# Fitting a minibinder to a loop and its flanking helices on carbonic anhydrase

How can a binder cover oily side chains while satisfying the polar groups between them? This site on carbonic anhydrase poses that problem: a phenylalanine and several aliphatic residues lie among loop backbone, hydrogen-bonding side chains and positive charges. All structures and outcomes here are computed predictions, not measurements, and real binding may differ.

Target: MMERFLAGNRRFVQGEFANNREYYYKVSLEQHPTLLWIGCSDSRVSPSIITDSRPGEIFVHRNIANIVAFNDGNLLAVLEYAIKHLKIPDIIVCGHYGCGGIQALDAGIEDPFITNWLLISQGALNTVNKTVGLSPIERHRRLVEENIRLQLKHLSLISIVRNARQDNGMPHLHGWVYDLDNGEISAVESMS

Starting binder, 88 residues: MSRKERKEEILKEFRKLIKEYVEELENGEDPDYSLIDLLEEYGSDAESLADAHEILYEFYLEVKNPEAKEKIMKVLRQLHQRIDERLQ

Co-folded model of the target and the binder:
Amino acid sequence: MMERFLAGNRRFVQGEFANNREYYYKVSLEQHPTLLWIGCSDSRVSPSIITDSRPGEIFVHRNIANIVAFNDGNLLAVLEYAIKHLKIPDIIVCGHYGCGGIQALDAGIEDPFITNWLLISQGALNTVNKTVGLSPIERHRRLVEENIRLQLKHLSLISIVRNARQDNGMPHLHGWVYDLDNGEISAVESMS
Amino acid sequence: MSRKERKEEILKEFRKLIKEYVEELENGEDPDYSLIDLLEEYGSDAESLADAHEILYEFYLEVKNPEAKEKIMKVLRQLHQRIDERLQ
Repeated sequence: MMERFLAGNRRFVQGEFANNREYYYKVSLEQHPTLLWIGCSDSRVSPSIITDSRPGEIFVHRNIANIVAFNDGNLLAVLEYAIKHLKIPDIIVCGHYGCGGIQALDAGIEDPFITNWLLISQGALNTVNKTVGLSPIERHRRLVEENIRLQLKHLSLISIVRNARQDNGMPHLHGWVYDLDNGEISAVESMS
Repeated sequence: MSRKERKEEILKEFRKLIKEYVEELENGEDPDYSLIDLLEEYGSDAESLADAHEILYEFYLEVKNPEAKEKIMKVLRQLHQRIDERLQ
């Protein structure tokens, strides 16, 4: 059961790692990622796989529905490290169509921790509700996109992000959406 | 007064107001005023309110009294909602 994951790691060690020892040695000494990825915990959305990236290229934070909360100490520590120490030039909020968290936000859910977390996205739901005539599929896709826009706005307001952009002109902020149906990433919004 | 100095004065007033509010709650008092309305007298745009949210959260983390902690969390949720209103 858990053994299959350890067996997979043995294959990684005997294959990719062994065939690329110099690369993995260099990465073991330090990291120089050029992107901070703020994404969803959804098991189908793996940042490195869908961008064809190697270990060391992407600094990663994931949570349910790719939310940026002003009082999330975990995210705040990630942002502080990314900006002050790694000096990462670009941050993305990457959502995805078919997001279970966004579906729960729209339908309502009774799980107290998830419900409280999703309230941070309430503004996106309010925005989508202003549009009439959307099919359920169109409504879901629009809500995914509006949440990405909202979380990007939240990100721009966090003091360490805002101050760095005012003082240094970076990081640049981007909103991306991943489509589980075709594997494509599309831009939703950017903030220079 | 420069923009930077003005912001520093706003943050100083925010910390003062928030500290007083949190201390009243920790002492078992129930303030009969809106902290958010007072904060907005000094700064009411999304950026100022996000700063206020960060400061209030810093105090929240140190609060021991469970009843006070719960009341502060409700204010944090209201403040977040006000920020989102400014972003619309």

The binder initially presents helices 3 and 4, with its H53, H80 and I83 around target F70 and its E47 and D51 paired with target R162. Each step tests one swap in the binder against the baseline, the best design so far.

## Helix 4 and the neighbouring face of helix 3

Would Q81K, in helix 4, disrupt binding to the target?

Result: No, predicted binding looks undisturbed. Neither glutamine nor lysine makes a lasting target contact, so the added charge probably has little to act on. The baseline keeps Q81.

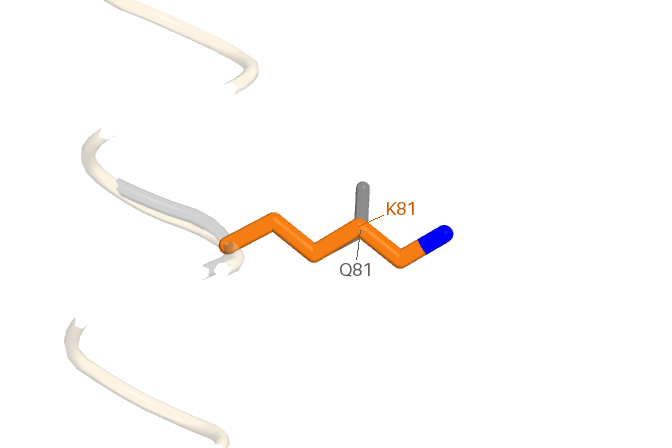
Q81K has no target residue near enough to draw; close-ups show the old side chain in gray, the new in orange and target residues in blue. These views use one predicted model apiece and draw its polar contacts as dashes; only those that persist from model to model count as bonds in the text.

Does I83M, in helix 4, make the binder stick better?

Result: No, it makes predicted binding worse. Isoleucine rests against target F70. Methionine keeps that contact and reaches target L157, while binder A50 also meets F70. These additions do not explain the decline, though ordering a more flexible side chain may carry a cost. I83 stays.

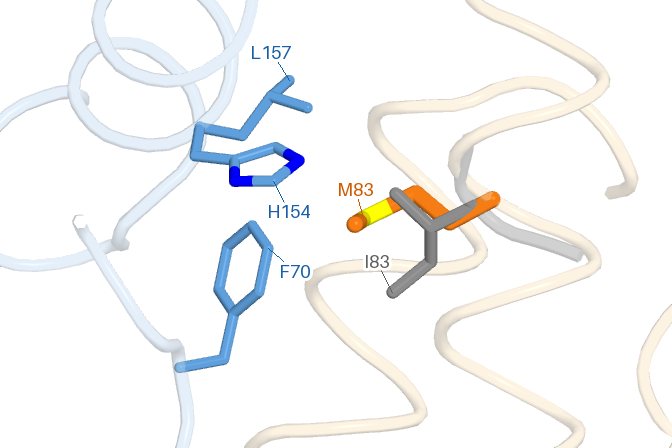
I83M is shown with target F70, H154 and L157.

Claim: R77Q, in helix 4, gives a better binder than the baseline. Agree or disagree?

Result: Disagree; the two are predicted to be about equal. Arginine only grazes target N116 and glutamine has no steady partner, so little seems to be at stake. R77 remains.

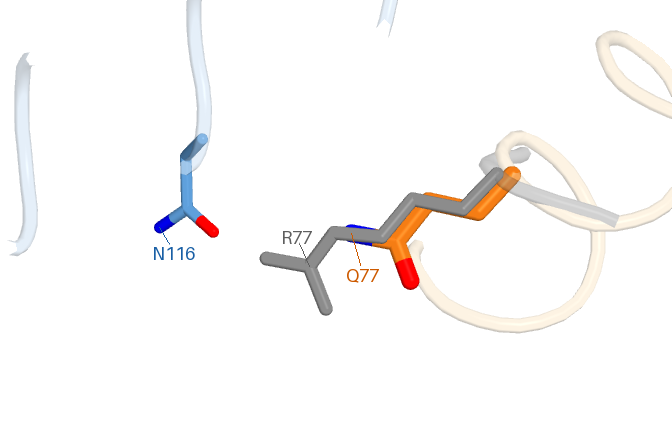
R77Q is shown with target N116.

Would H53V, in helix 3, disrupt binding?

Result: No, it greatly enhances predicted binding. Histidine lies against target F70 and N71, whereas valine here contacts only F70. Binder A50 now meets that residue too, and binder H80 hydrogen-bonds to its backbone, although binder A46 leaves target L157. The smaller, nonpolar side chain plausibly lets both helices settle around the loop. H53V joins the baseline.

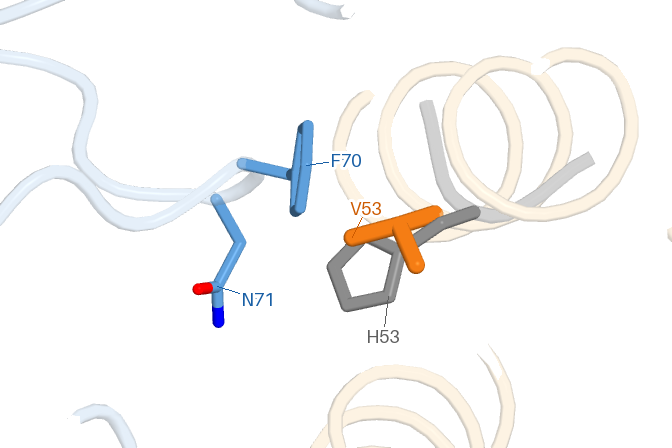
H53V is shown with target F70 and N71.

## Along helix 4

Does H80Q help the binder hold the target?

Result: No, modelled binding gets worse. Histidine packs against target F70 and I120 and hydrogen-bonds to the F70 backbone. Glutamine retains only the F70 packing, suggesting that a flexible amide cannot match the ring's combination of flat surface and well-aimed polar atoms. H80 stays.

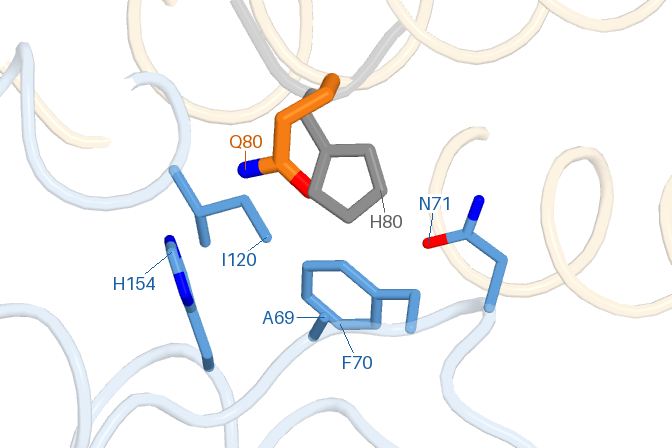
H80Q is shown with target A69, F70, N71, I120 and H154.

Claim: the I83V variant outperforms the baseline. Agree or disagree?

Result: Disagree; computed binding is about equal. Valine is one carbon smaller but, like isoleucine, touches target F70. Binder E54 gains packing with target S159, and binder Y57 gains a hydrogen bond to the target G73 backbone and contact with target L76. These bring no clear benefit, and I83 is retained.

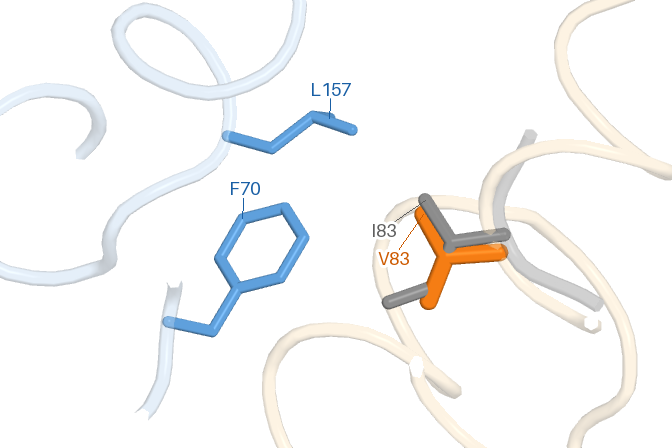
I83V is shown with target F70 and L157.

Would H80N weaken binding?

Result: Yes, predicted binding is severely disrupted. Asparagine hydrogen-bonds to target N71 but gives up histidine's bond to the target F70 backbone and its packing with F70 and I120. Binder L87 also loses target K153. Binder E54 and Y57 make the same gains as with I83V, apparently too little to compensate. The baseline keeps H80.

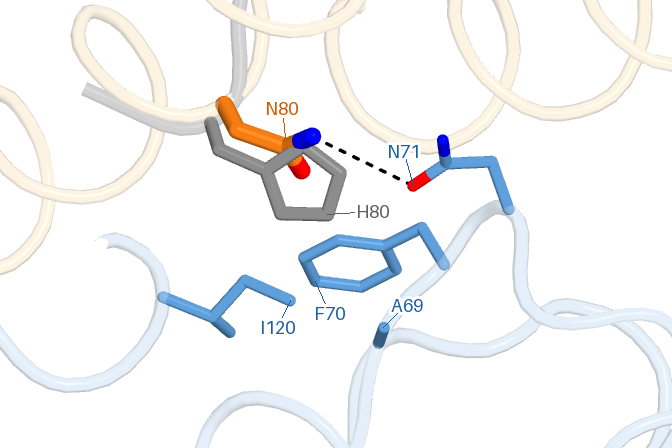
H80N is shown with target A69, F70, N71 and I120.

Does the binder swap L76F strengthen its grip?

Result: Yes, it improves predicted binding. Leucine only brushes target N71, while phenylalanine lies against it, probably because the broad ring spans the gap better. Binder Y57 also bonds to the target G73 backbone and meets the target's own L76. Those Y57 contacts appear in earlier steps without improvement, so they are unlikely to be the whole explanation. L76F is carried forward with H53V.

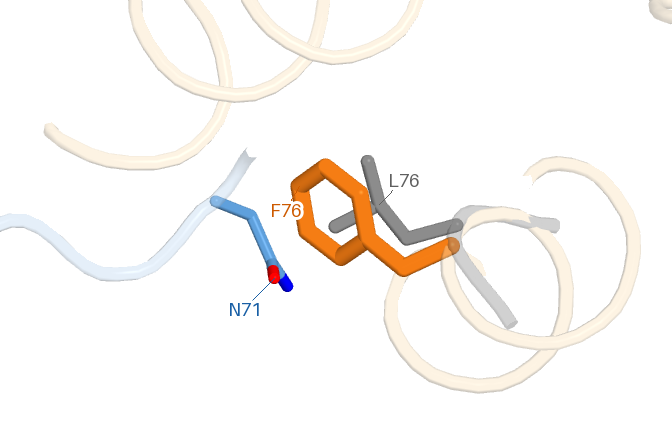
Binder L76F is shown with target N71.

Claim: D84V improves on the baseline. Agree or disagree?

Result: Disagree; it is predicted to bind far worse. Aspartate sits against target G123 and L150 and hydrogen-bonds to target H154. Valine keeps only G123, and binder Q88 loses its hydrogen bond to target K130. A nonpolar side chain cannot partner the histidine in the same way, which likely contributes. D84 stays.

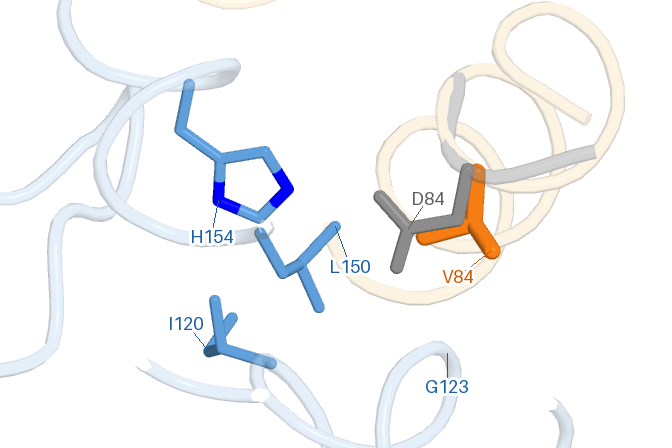
D84V is shown with target I120, G123, L150 and H154.

Would M73E disrupt binding?

Result: No, modelled binding is essentially unchanged. Methionine makes only glancing contact with target N71, and glutamate has no persistent contact, suggesting a position at the fringe of the interface. The baseline keeps M73.

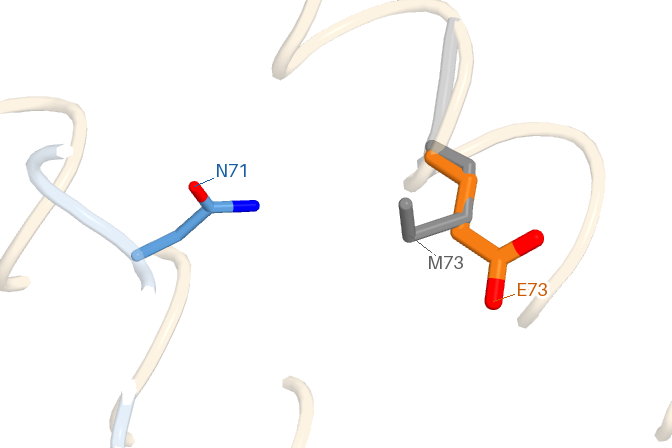
Binder M73E is shown with target N71.

## The acidic side chains of helix 3

Does E54W make the binder stick better?

Result: No, predicted binding becomes much worse. Glutamate nestles against target S159, hydrogen-bonding to both its side chain and its backbone. Tryptophan instead bonds to the target F70 backbone and lies against target D72 and W117, while binder Y57 loses its hold on target G73 and L76. The bulky ring appears to shift the binder into a poorer fit. E54 remains.

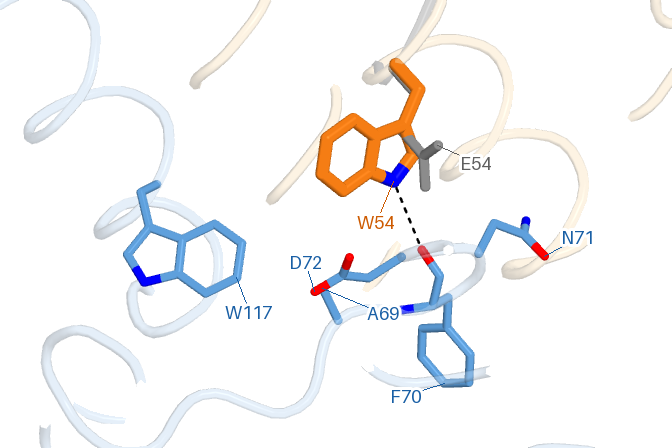
E54W is shown with target A69, F70, N71, D72 and W117, with the old binder superimposed on the new pose.

Claim: the E47L variant binds better than the baseline. Agree or disagree?

Result: Disagree; it is expected to bind worse. Glutamate both touches target R162 and forms a salt bridge with it. Leucine still touches R162 and adds target L157, but the extra nonpolar contact seemingly fails to repay the lost charge pair. E47 stays.

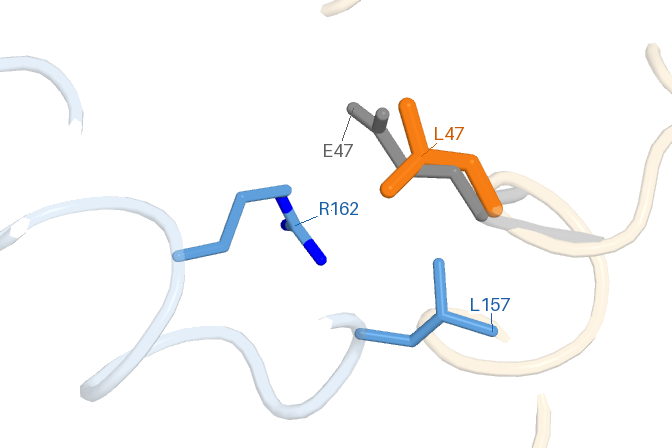
E47L is shown with target L157 and R162.

## The surface around target F70 and L157

Would H80D, in helix 4, disrupt binding?

Result: Yes, predicted binding is weakened. In this baseline, histidine contacts target A69, F70 and I120 and bonds to the F70 backbone. Aspartate merely skims F70 and I120, and binder V53 loses target N71. As with glutamine and asparagine, losing the ring and its backbone bond is the likely cause. H80 is retained.

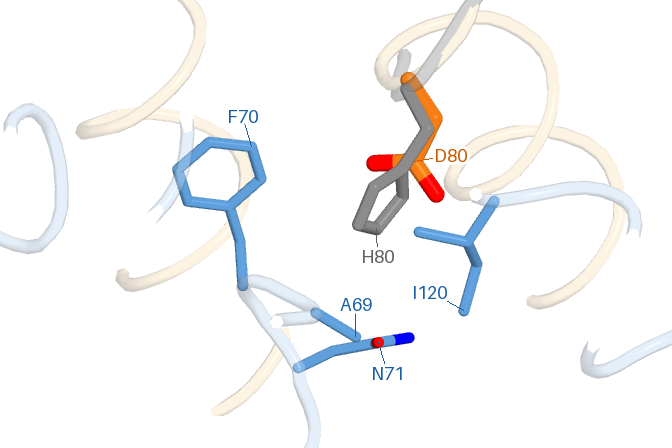
H80D is shown with target A69, F70, N71 and I120.

Does L87I, in helix 4, give a firmer hold?

Result: No, computed binding stays roughly where it is. Both isomers rest against target K153 and L157, so this patch seems to accept either shape. Binder Q88 loses its hydrogen bond to target K130 at no evident cost. The baseline keeps L87.

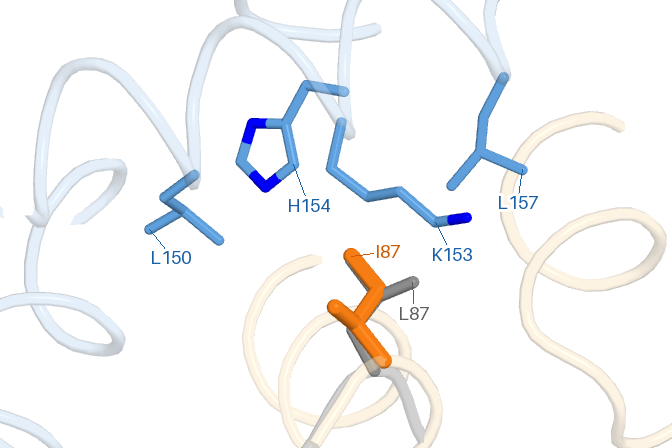
L87I is shown with target L150, K153, H154 and L157.

Claim: A50L, in helix 3, beats the baseline. Agree or disagree?

Result: Disagree; modelled binding is far worse. Alanine touches target F70, and leucine adds target L157 and I158. Binder A46 regains target L157, but binder V53, D84 and Q88 lose target N71, L150 and K130, respectively. The larger side chain may act as a wedge, gaining local contacts while unseating others. A50 stays.

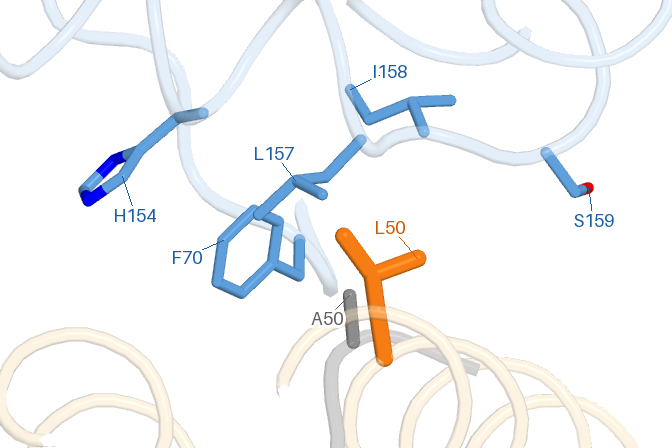
A50L is shown with target F70, H154, L157, I158 and S159.

Would D84I, in helix 4, weaken binding?

Result: Yes, predicted binding suffers. Isoleucine meets target I120 but abandons aspartate's contacts with target G123 and L150 and its hydrogen bond to target H154. Binder Q88 again loses target K130. Because L87I tolerates that last loss, aspartate's own contacts are the likelier explanation. D84 remains.

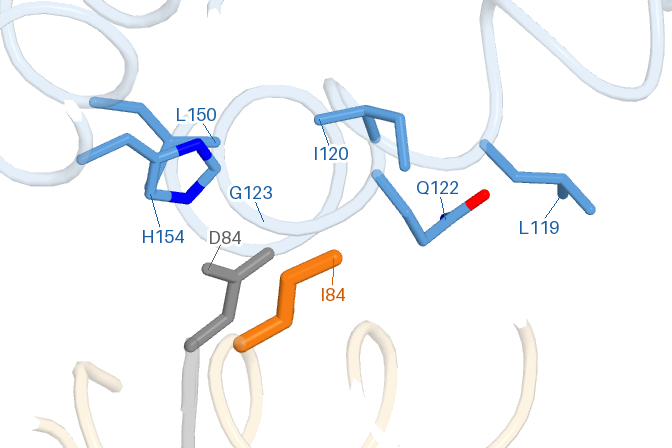
D84I is shown with target L119, I120, Q122, G123, L150 and H154.

## The whole interface

The best design carries H53V and L76F. It is predicted to bind far better than the start, and its interface is modelled with confidence.

Final binder: MSRKERKEEILKEFRKLIKEYVEELENGEDPDYSLIDLLEEYGSDAESLADAVEILYEFYLEVKNPEAKEKIMKVFRQLHQRIDERLQ

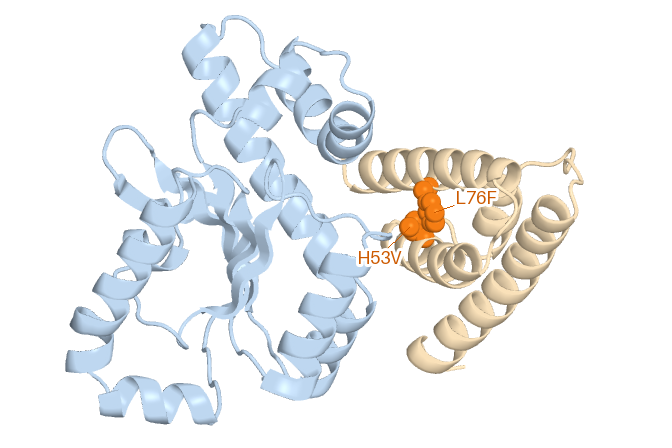
The final complex shows the target in pale blue, the binder in pale orange and the H53V and L76F side chains as orange spheres.

What does this target want from a binder?

The predictions favor compact nonpolar side chains around target F70: alanine at binder position 50, valine at 53, and isoleucine or valine at 83. They favor rings alongside these, with binder H80 bonding to the target F70 backbone and binder F76 against target N71. Binder Y57 also covers this region, though no swap tests it. Position 87 accepts leucine or isoleucine, and the swaps tried at binder positions 73, 77 and 81 matter little.

Around that core, the predictions favor acidic side chains with specific partners: binder E47, accompanied by the untested D51, at target R162; binder E54 at target S159; and binder D84 at target H154. They argue against replacing binder H80, lengthening the side chains at 50 or 83, and trading those polar pairings for hydrophobic bulk, even when the swap creates new contacts.